# Recognizing a ferredoxin with a helical minibinder

A surface that sets hydrocarbon beside charge poses two problems at once. Its nonpolar groups need a close-fitting cover, while its carboxylates need partners that compensate for any water they lose. The target here, a ferredoxin from the Terrabacteria group, presents such a surface, and the binder is a 92-residue miniprotein.

Target sequence: MGSRIHINDNCLGIGACEAVAPHLFAVRDGTAELLINDPAAIDIELARDAIDACPMLAIEATEVDQ

Starting binder sequence: PPISEADFRRAKRIILRGVREGEPRRGGRELLEFLLERGFGPEEIFYHAAEAVVDLMFEHRDFSAEDRANLAMIFKHFRRMLREYVREAAAQ

At the outset, binder helix 3 lies against the target's Ile14, Ala16, Pro55 and Leu57. Binder helix 4 runs past the target's Ala16 and Val20 to the helix bearing Asp49, Asp52 and Ala53. All structures and binding effects described here come from computation, not from measurement. Each step applies one or more swaps to the incumbent, the best design so far.

## Phe46→Tyr/Ala72→Gly

The Phe46→Tyr/Ala72→Gly mutant should bind much less avidly than the incumbent, initially the starting design. On helix 3, Tyr46 preserves the packing against target Leu57 and adds a hydrogen bond to the Pro55 backbone. On helix 4, Gly72 gives up the contact with target Ala16 and only grazes Val20 and Ala53. Binder Ala69 gains packing on target Ala19, while binder Val53 loses Pro55. Glycine may leave a gap and loosen the helix, although either swap could be responsible.

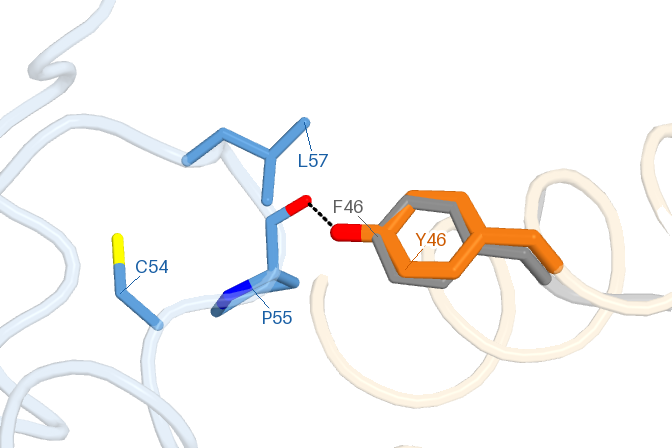
Phe46→Tyr near target Cys54, Pro55 and Leu57, with the old side chain gray, the new one orange and target residues blue, as in all close-ups. These views use one predicted model apiece and draw its polar contacts as dashes; the text counts only contacts that most of the models share.

## Phe46→Thr/Ala69→Ile

For variant Phe46→Thr/Ala69→Ile, predicted affinity falls sharply. Thr46 still reaches target Leu57, and Ile69 on helix 4 packs against Ala19, which alanine only brushed. Yet binder Met57, Phe58 and Met73 lose target Ala16, Ile14 and Val20, respectively. The paired changes in bulk may shift how the helices sit.

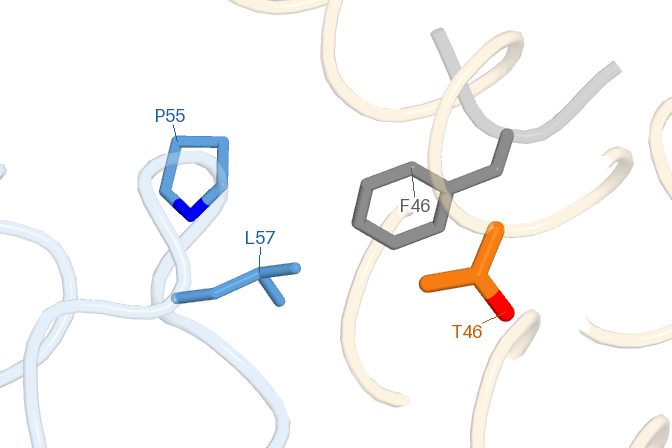
Phe46→Thr beside target Pro55 and Leu57.

## Phe75→Ile/Arg83→Asn

Adding Phe75→Ile/Arg83→Asn, both on helix 4, should make binding far weaker. The phenyl ring spans target Ala53, Cys54 and Pro55, whereas isoleucine reaches only Ala53. Neutral Asn83 forfeits the salt bridge to target Asp52, and binder Met57, Phe58 and Met73 shed the same contacts as before. Lost packing and lost charge pairing could both contribute.

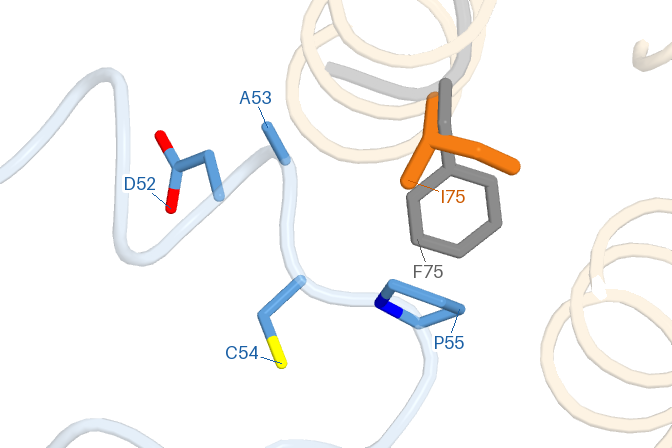
Phe75→Ile with target Asp52, Ala53, Cys54 and Pro55.

## Arg79→Phe

Following Arg79→Phe, the complex shows severely impaired predicted binding. Arg79 on helix 4 packs against target Asp52 and hydrogen-bonds to the Ile51 backbone. The variant has no reliable pose, so its contacts are unknown, but a phenyl ring cannot donate that bond, a plausible reason for the loss.

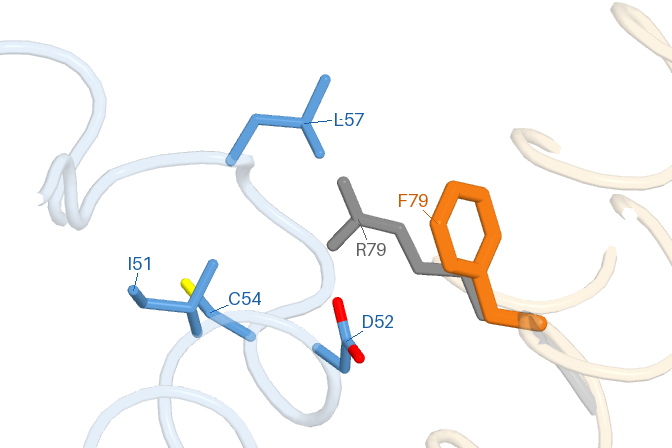
Arg79→Phe overlaid on the incumbent's pose, near target Ile51, Asp52, Cys54 and Leu57.

## Phe58→Tyr/Arg80→Trp

The Phe58→Tyr/Arg80→Trp mutant should bind less avidly than the incumbent. Tyr58 on helix 3 covers target Ile14, as phenylalanine does. Trp80 on helix 4 still packs against target Asp52, but offers one neutral hydrogen bond to it in place of salt bridges to both Asp49 and Asp52. Lost charge is a likely cost, though the tyrosine may share the responsibility.

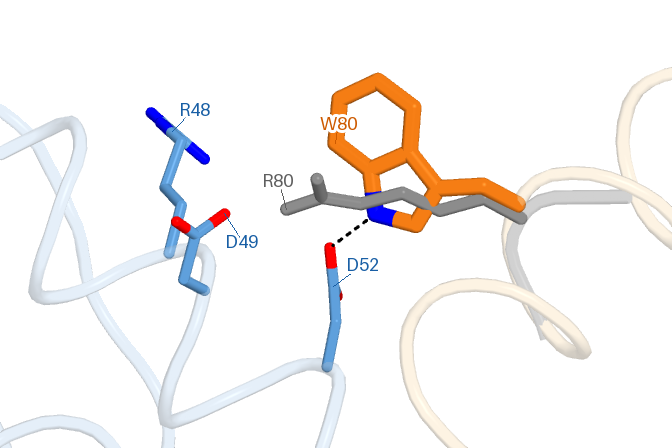
Arg80→Trp facing target Arg48, Asp49 and Asp52.

## Ala72→Met

With Ala72→Met on the binder, predicted affinity drops steeply. The alanine methyl rests against target Ala16, and no dependable pose emerges for the methionine variant. The helices probably approach too closely here to admit a long side chain, even a flexible one.

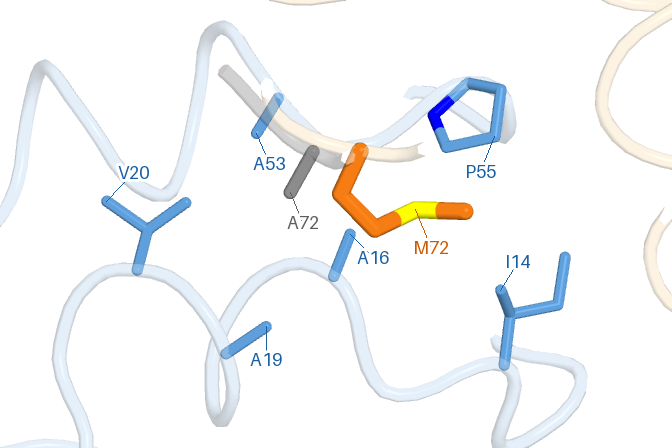
Ala72→Met among target Ile14, Ala16, Ala19, Val20, Ala53 and Pro55.

## Arg80→Gln/Arg83→Phe

Introducing Arg80→Gln/Arg83→Phe should weaken binding. The arginines form salt bridges with target Asp52, and Arg80 also with Asp49, while neither replacement holds a lasting contact. Binder Lys76 also loses its packing on Asp49, and Arg79 its bond to the Ile51 backbone. The basic residues appear to work as a network.

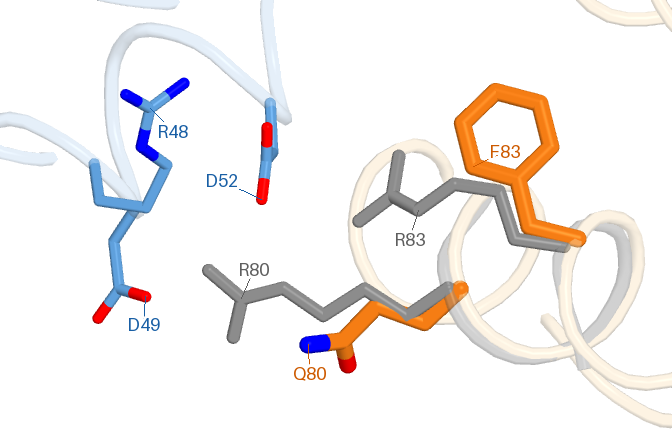
Arg80→Gln/Arg83→Phe opposite target Arg48, Asp49 and Asp52.

## Phe75→Tyr/Arg79→Phe

After Phe75→Tyr/Arg79→Phe, modelled binding is greatly impaired, and the binder cannot be placed with confidence. One swap adds a hydroxyl to the ring covering target Ala53, Cys54 and Pro55, and the other removes the donor to Ile51. Since Arg79→Phe is very damaging alone, this step says little about tyrosine.

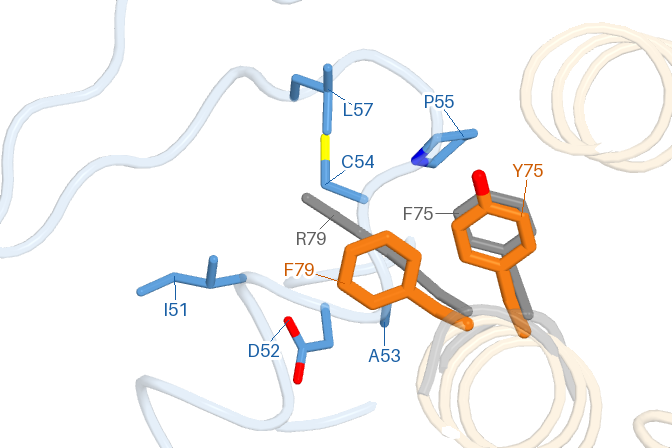
Phe75→Tyr/Arg79→Phe overlaid on the incumbent's pose, with target Ile51 through Pro55 and Leu57.

## Lys76→Asn

The Lys76→Asn mutant should bind far less avidly than the incumbent. Lysine on helix 4 lies along target Asp49, Asp52 and Ala53 and pairs its charge with Asp49. The variant's pose is uncertain, but short, neutral asparagine presumably supplies neither the reach nor the charge.

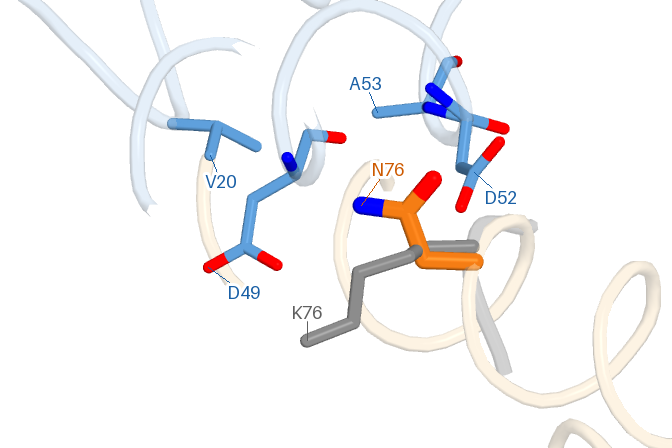
Lys76→Asn overlaid on the incumbent's pose, near target Val20, Asp49, Asp52 and Ala53.

## Met73→Leu

Variant Met73→Leu has a predicted affinity about equal to the incumbent's. Leucine takes over methionine's packing from helix 4 onto target Val20. Binder Ala69 gains target Ala19, while binder Phe58 loses Ile14. Either aliphatic side chain seems adequate, and the incumbent stays, with methionine.

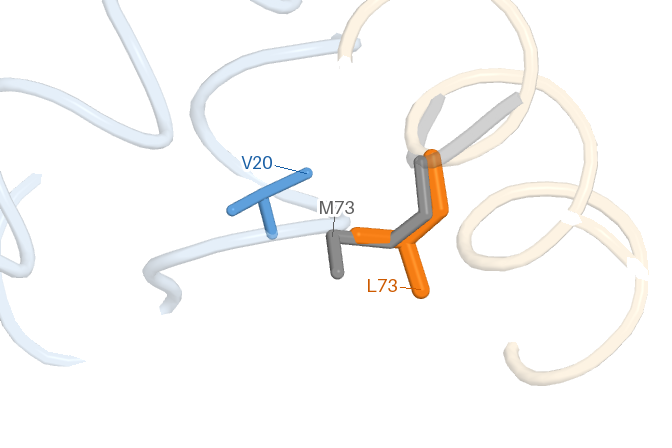
Met73→Leu against target Val20.

## Ala72→Val/Arg83→Lys

Adding Ala72→Val/Arg83→Lys should make binding much weaker. No trustworthy pose shows what becomes of the contacts with target Ala16 and Asp52. Lysine conserves the charge, whereas branched valine adds bulk where methionine also fares poorly. Crowding is a reasonable inference, though the swaps are not separated.

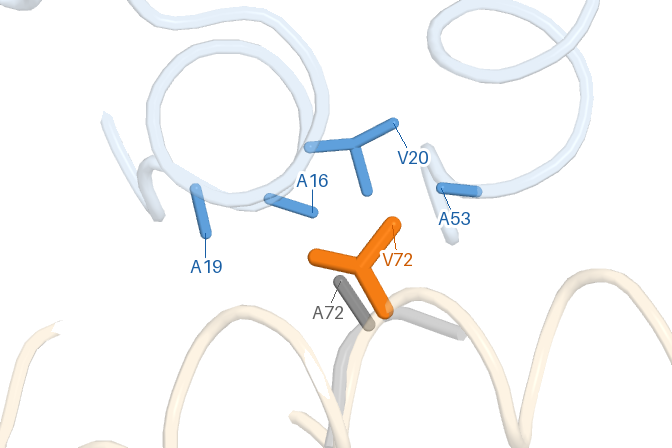
Ala72→Val overlaid on the incumbent's pose, among target Ala16, Ala19, Val20 and Ala53.

## Lys76→Gly/Arg79→Lys

Following Lys76→Gly/Arg79→Lys, predicted binding deteriorates greatly, and the pose is unresolved. Glycine removes the side chain that pairs with target Asp49. Lys79 remains positive but lacks arginine's broad array of donors for reaching the Ile51 backbone. Losing Lys76 may suffice to explain the result, so lysine at 79 cannot be judged.

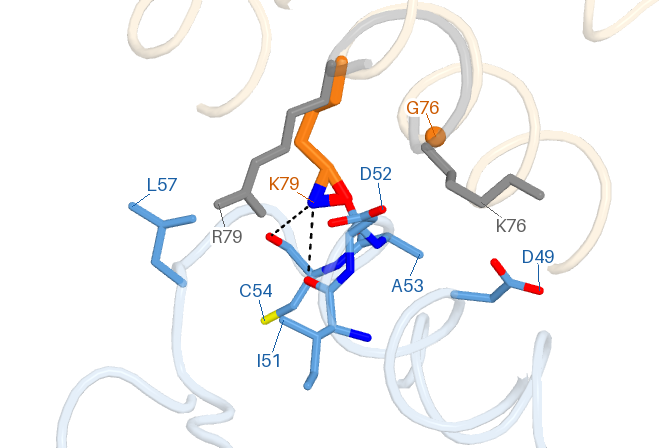
Lys76→Gly/Arg79→Lys with target Asp49, Ile51, Asp52, Ala53, Cys54 and Leu57.

## Arg68→Phe

The Arg68→Phe mutant should bind much less avidly than the incumbent and has no well-defined pose. Arg68 on helix 4 only skims target Ala19, which does not explain so large an effect. Its positive charge may matter near an acidic protein, or a rigid ring may fit poorly.

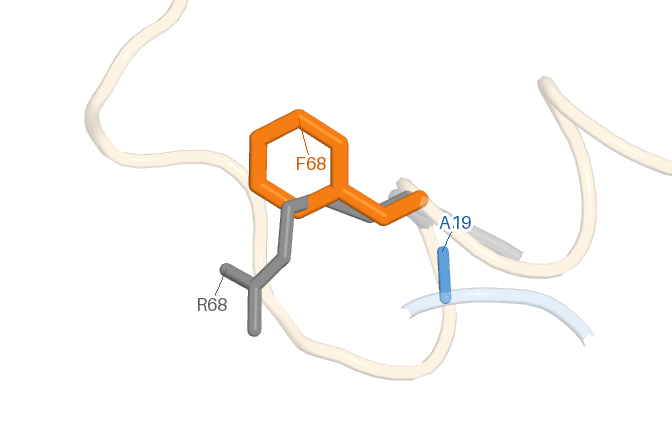
Arg68→Phe overlaid on the incumbent's pose, beside target Ala19.

## Val53→Thr/Glu88→Arg

For variant Val53→Thr/Glu88→Arg, predicted affinity increases. Threonine resembles valine in shape and keeps the packing from helix 3 onto target Pro55, while neighboring binder Val54 gains target Met56. Position 88 on helix 4 makes no stable contact before or after, but reversing its charge may improve long-range attraction to the acidic target. Neither swap can take sole credit, and both pass into the new incumbent.

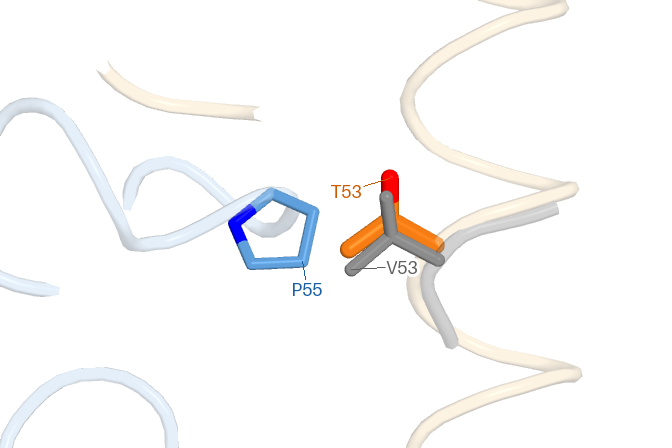
Val53→Thr next to target Pro55.

## Arg61→Glu/Phe75→His

Introducing Arg61→Glu/Phe75→His should weaken binding greatly. The smaller, more polar His75 retains target Ala53 and Pro55 but loses Cys54. Binder Met57 and Phe58 lose target Ala16 and Ile14, and Lys76 loses its salt bridge to Asp49. Loop position 61 has no persistent contact in either form, though its new negative charge may add repulsion to the poorer packing.

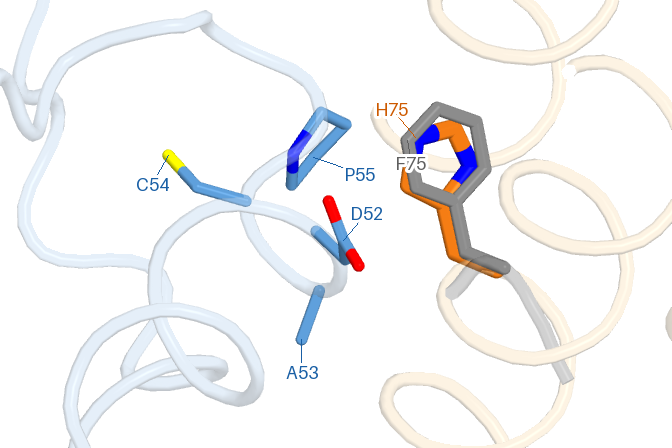
Phe75→His with target Asp52, Ala53, Cys54 and Pro55.

## Ala50→Met/Phe58→Tyr

After Ala50→Met/Phe58→Tyr, the complex shows strongly impaired modelled binding. These helix 3 positions keep their respective target partners, Pro55 and Ile14, but between them binder Thr53 loses Pro55 and Val54 loses Met56. Methionine may prop the helix away from the surface. Tyr58 also appears in an earlier weakened variant, so it remains suspect too.

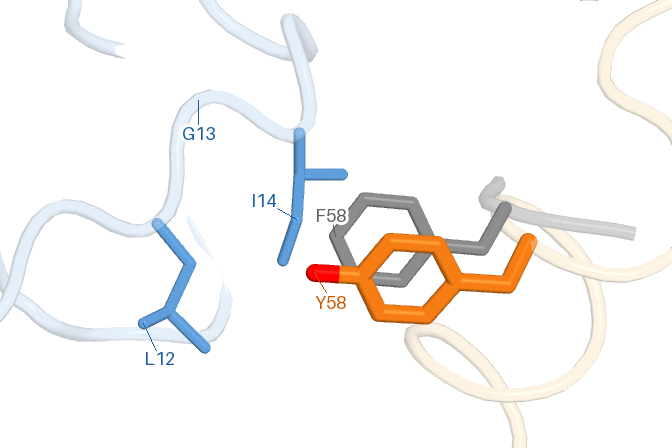
Phe58→Tyr beside target Leu12, Gly13 and Ile14.

## Pro1→Ser

The Pro1→Ser mutant should bind more avidly than the incumbent. Neither residue at the binder's N-terminus makes steady contact with the target, so the interface offers no explanation. This variant becomes the incumbent, retaining Thr53 and Arg88.

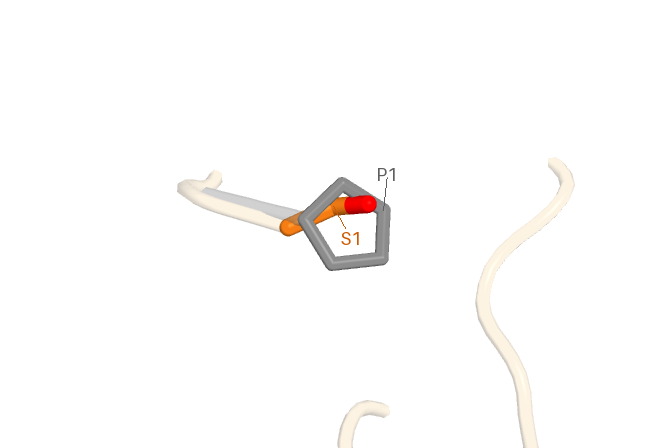
Pro1→Ser, with no target residue close enough to draw.

## Asp55→Glu/Phe75→His

With Asp55→Glu/Phe75→His on the binder, predicted affinity decreases sharply, and no credible pose is found. Asp55 on helix 3 has no regular target partner, and glutamate conserves its charge. Suspicion falls more naturally on again replacing the ring that covers target Ala53, Cys54 and Pro55, although histidine is never tested alone.

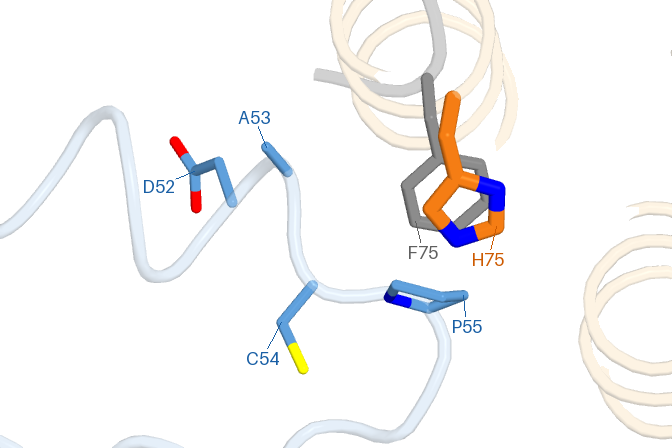
Phe75→His near target Asp52, Ala53, Cys54 and Pro55.

## The resulting complex

The best design overall carries Pro1→Ser/Val53→Thr/Glu88→Arg and is predicted to bind better than the start, through a confidently modelled interface.

Final binder sequence: SPISEADFRRAKRIILRGVREGEPRRGGRELLEFLLERGFGPEEIFYHAAEATVDLMFEHRDFSAEDRANLAMIFKHFRRMLREYVRRAAAQ

The original contacts persist. In addition, binder Val54 packs against target Met56, and binder Arg68 hydrogen-bonds to the backbone of target Ile14.

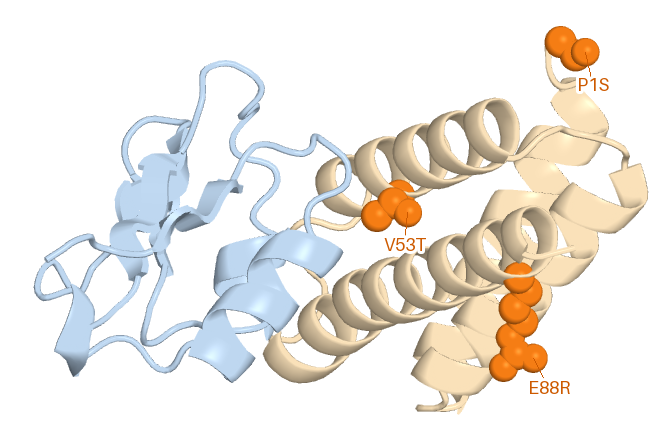
The whole final complex, with the target pale blue, the binder pale orange and side chains that differ from the start as orange spheres.

## What this target asks of a binder

The predictions favor a closely fitted nonpolar face. On binder helix 3, Phe46 covers target Leu57, Ala50 and Thr53 meet Pro55, and Val54, Met57 and Phe58 gather around Ile14. On helix 4, they favor phenylalanine at 75 over target Ala53, Cys54 and Pro55, a small alanine at 72 against Ala16, and methionine or leucine at 73 against Val20.

Beside this face, they favor long, basic side chains: binder Lys76, Arg80 and Arg83 for target Asp49 and Asp52, and Arg79 and Arg68 for the backbone at target Ile51 and Ile14. Extra positive charge outside the interface may help, though that effect is not isolated.

The clearest things to avoid, each tested alone, are methionine at binder position 72, asparagine at 76 and phenylalanine at 68 or 79. Paired swaps also argue, less directly, against neutralizing 80 and 83, replacing the phenylalanines at 46, 58 or 75, enlarging 50, or using glycine or valine at 72. In these models, one new hydrogen bond or packing contact does not make up for disturbing the surrounding fit.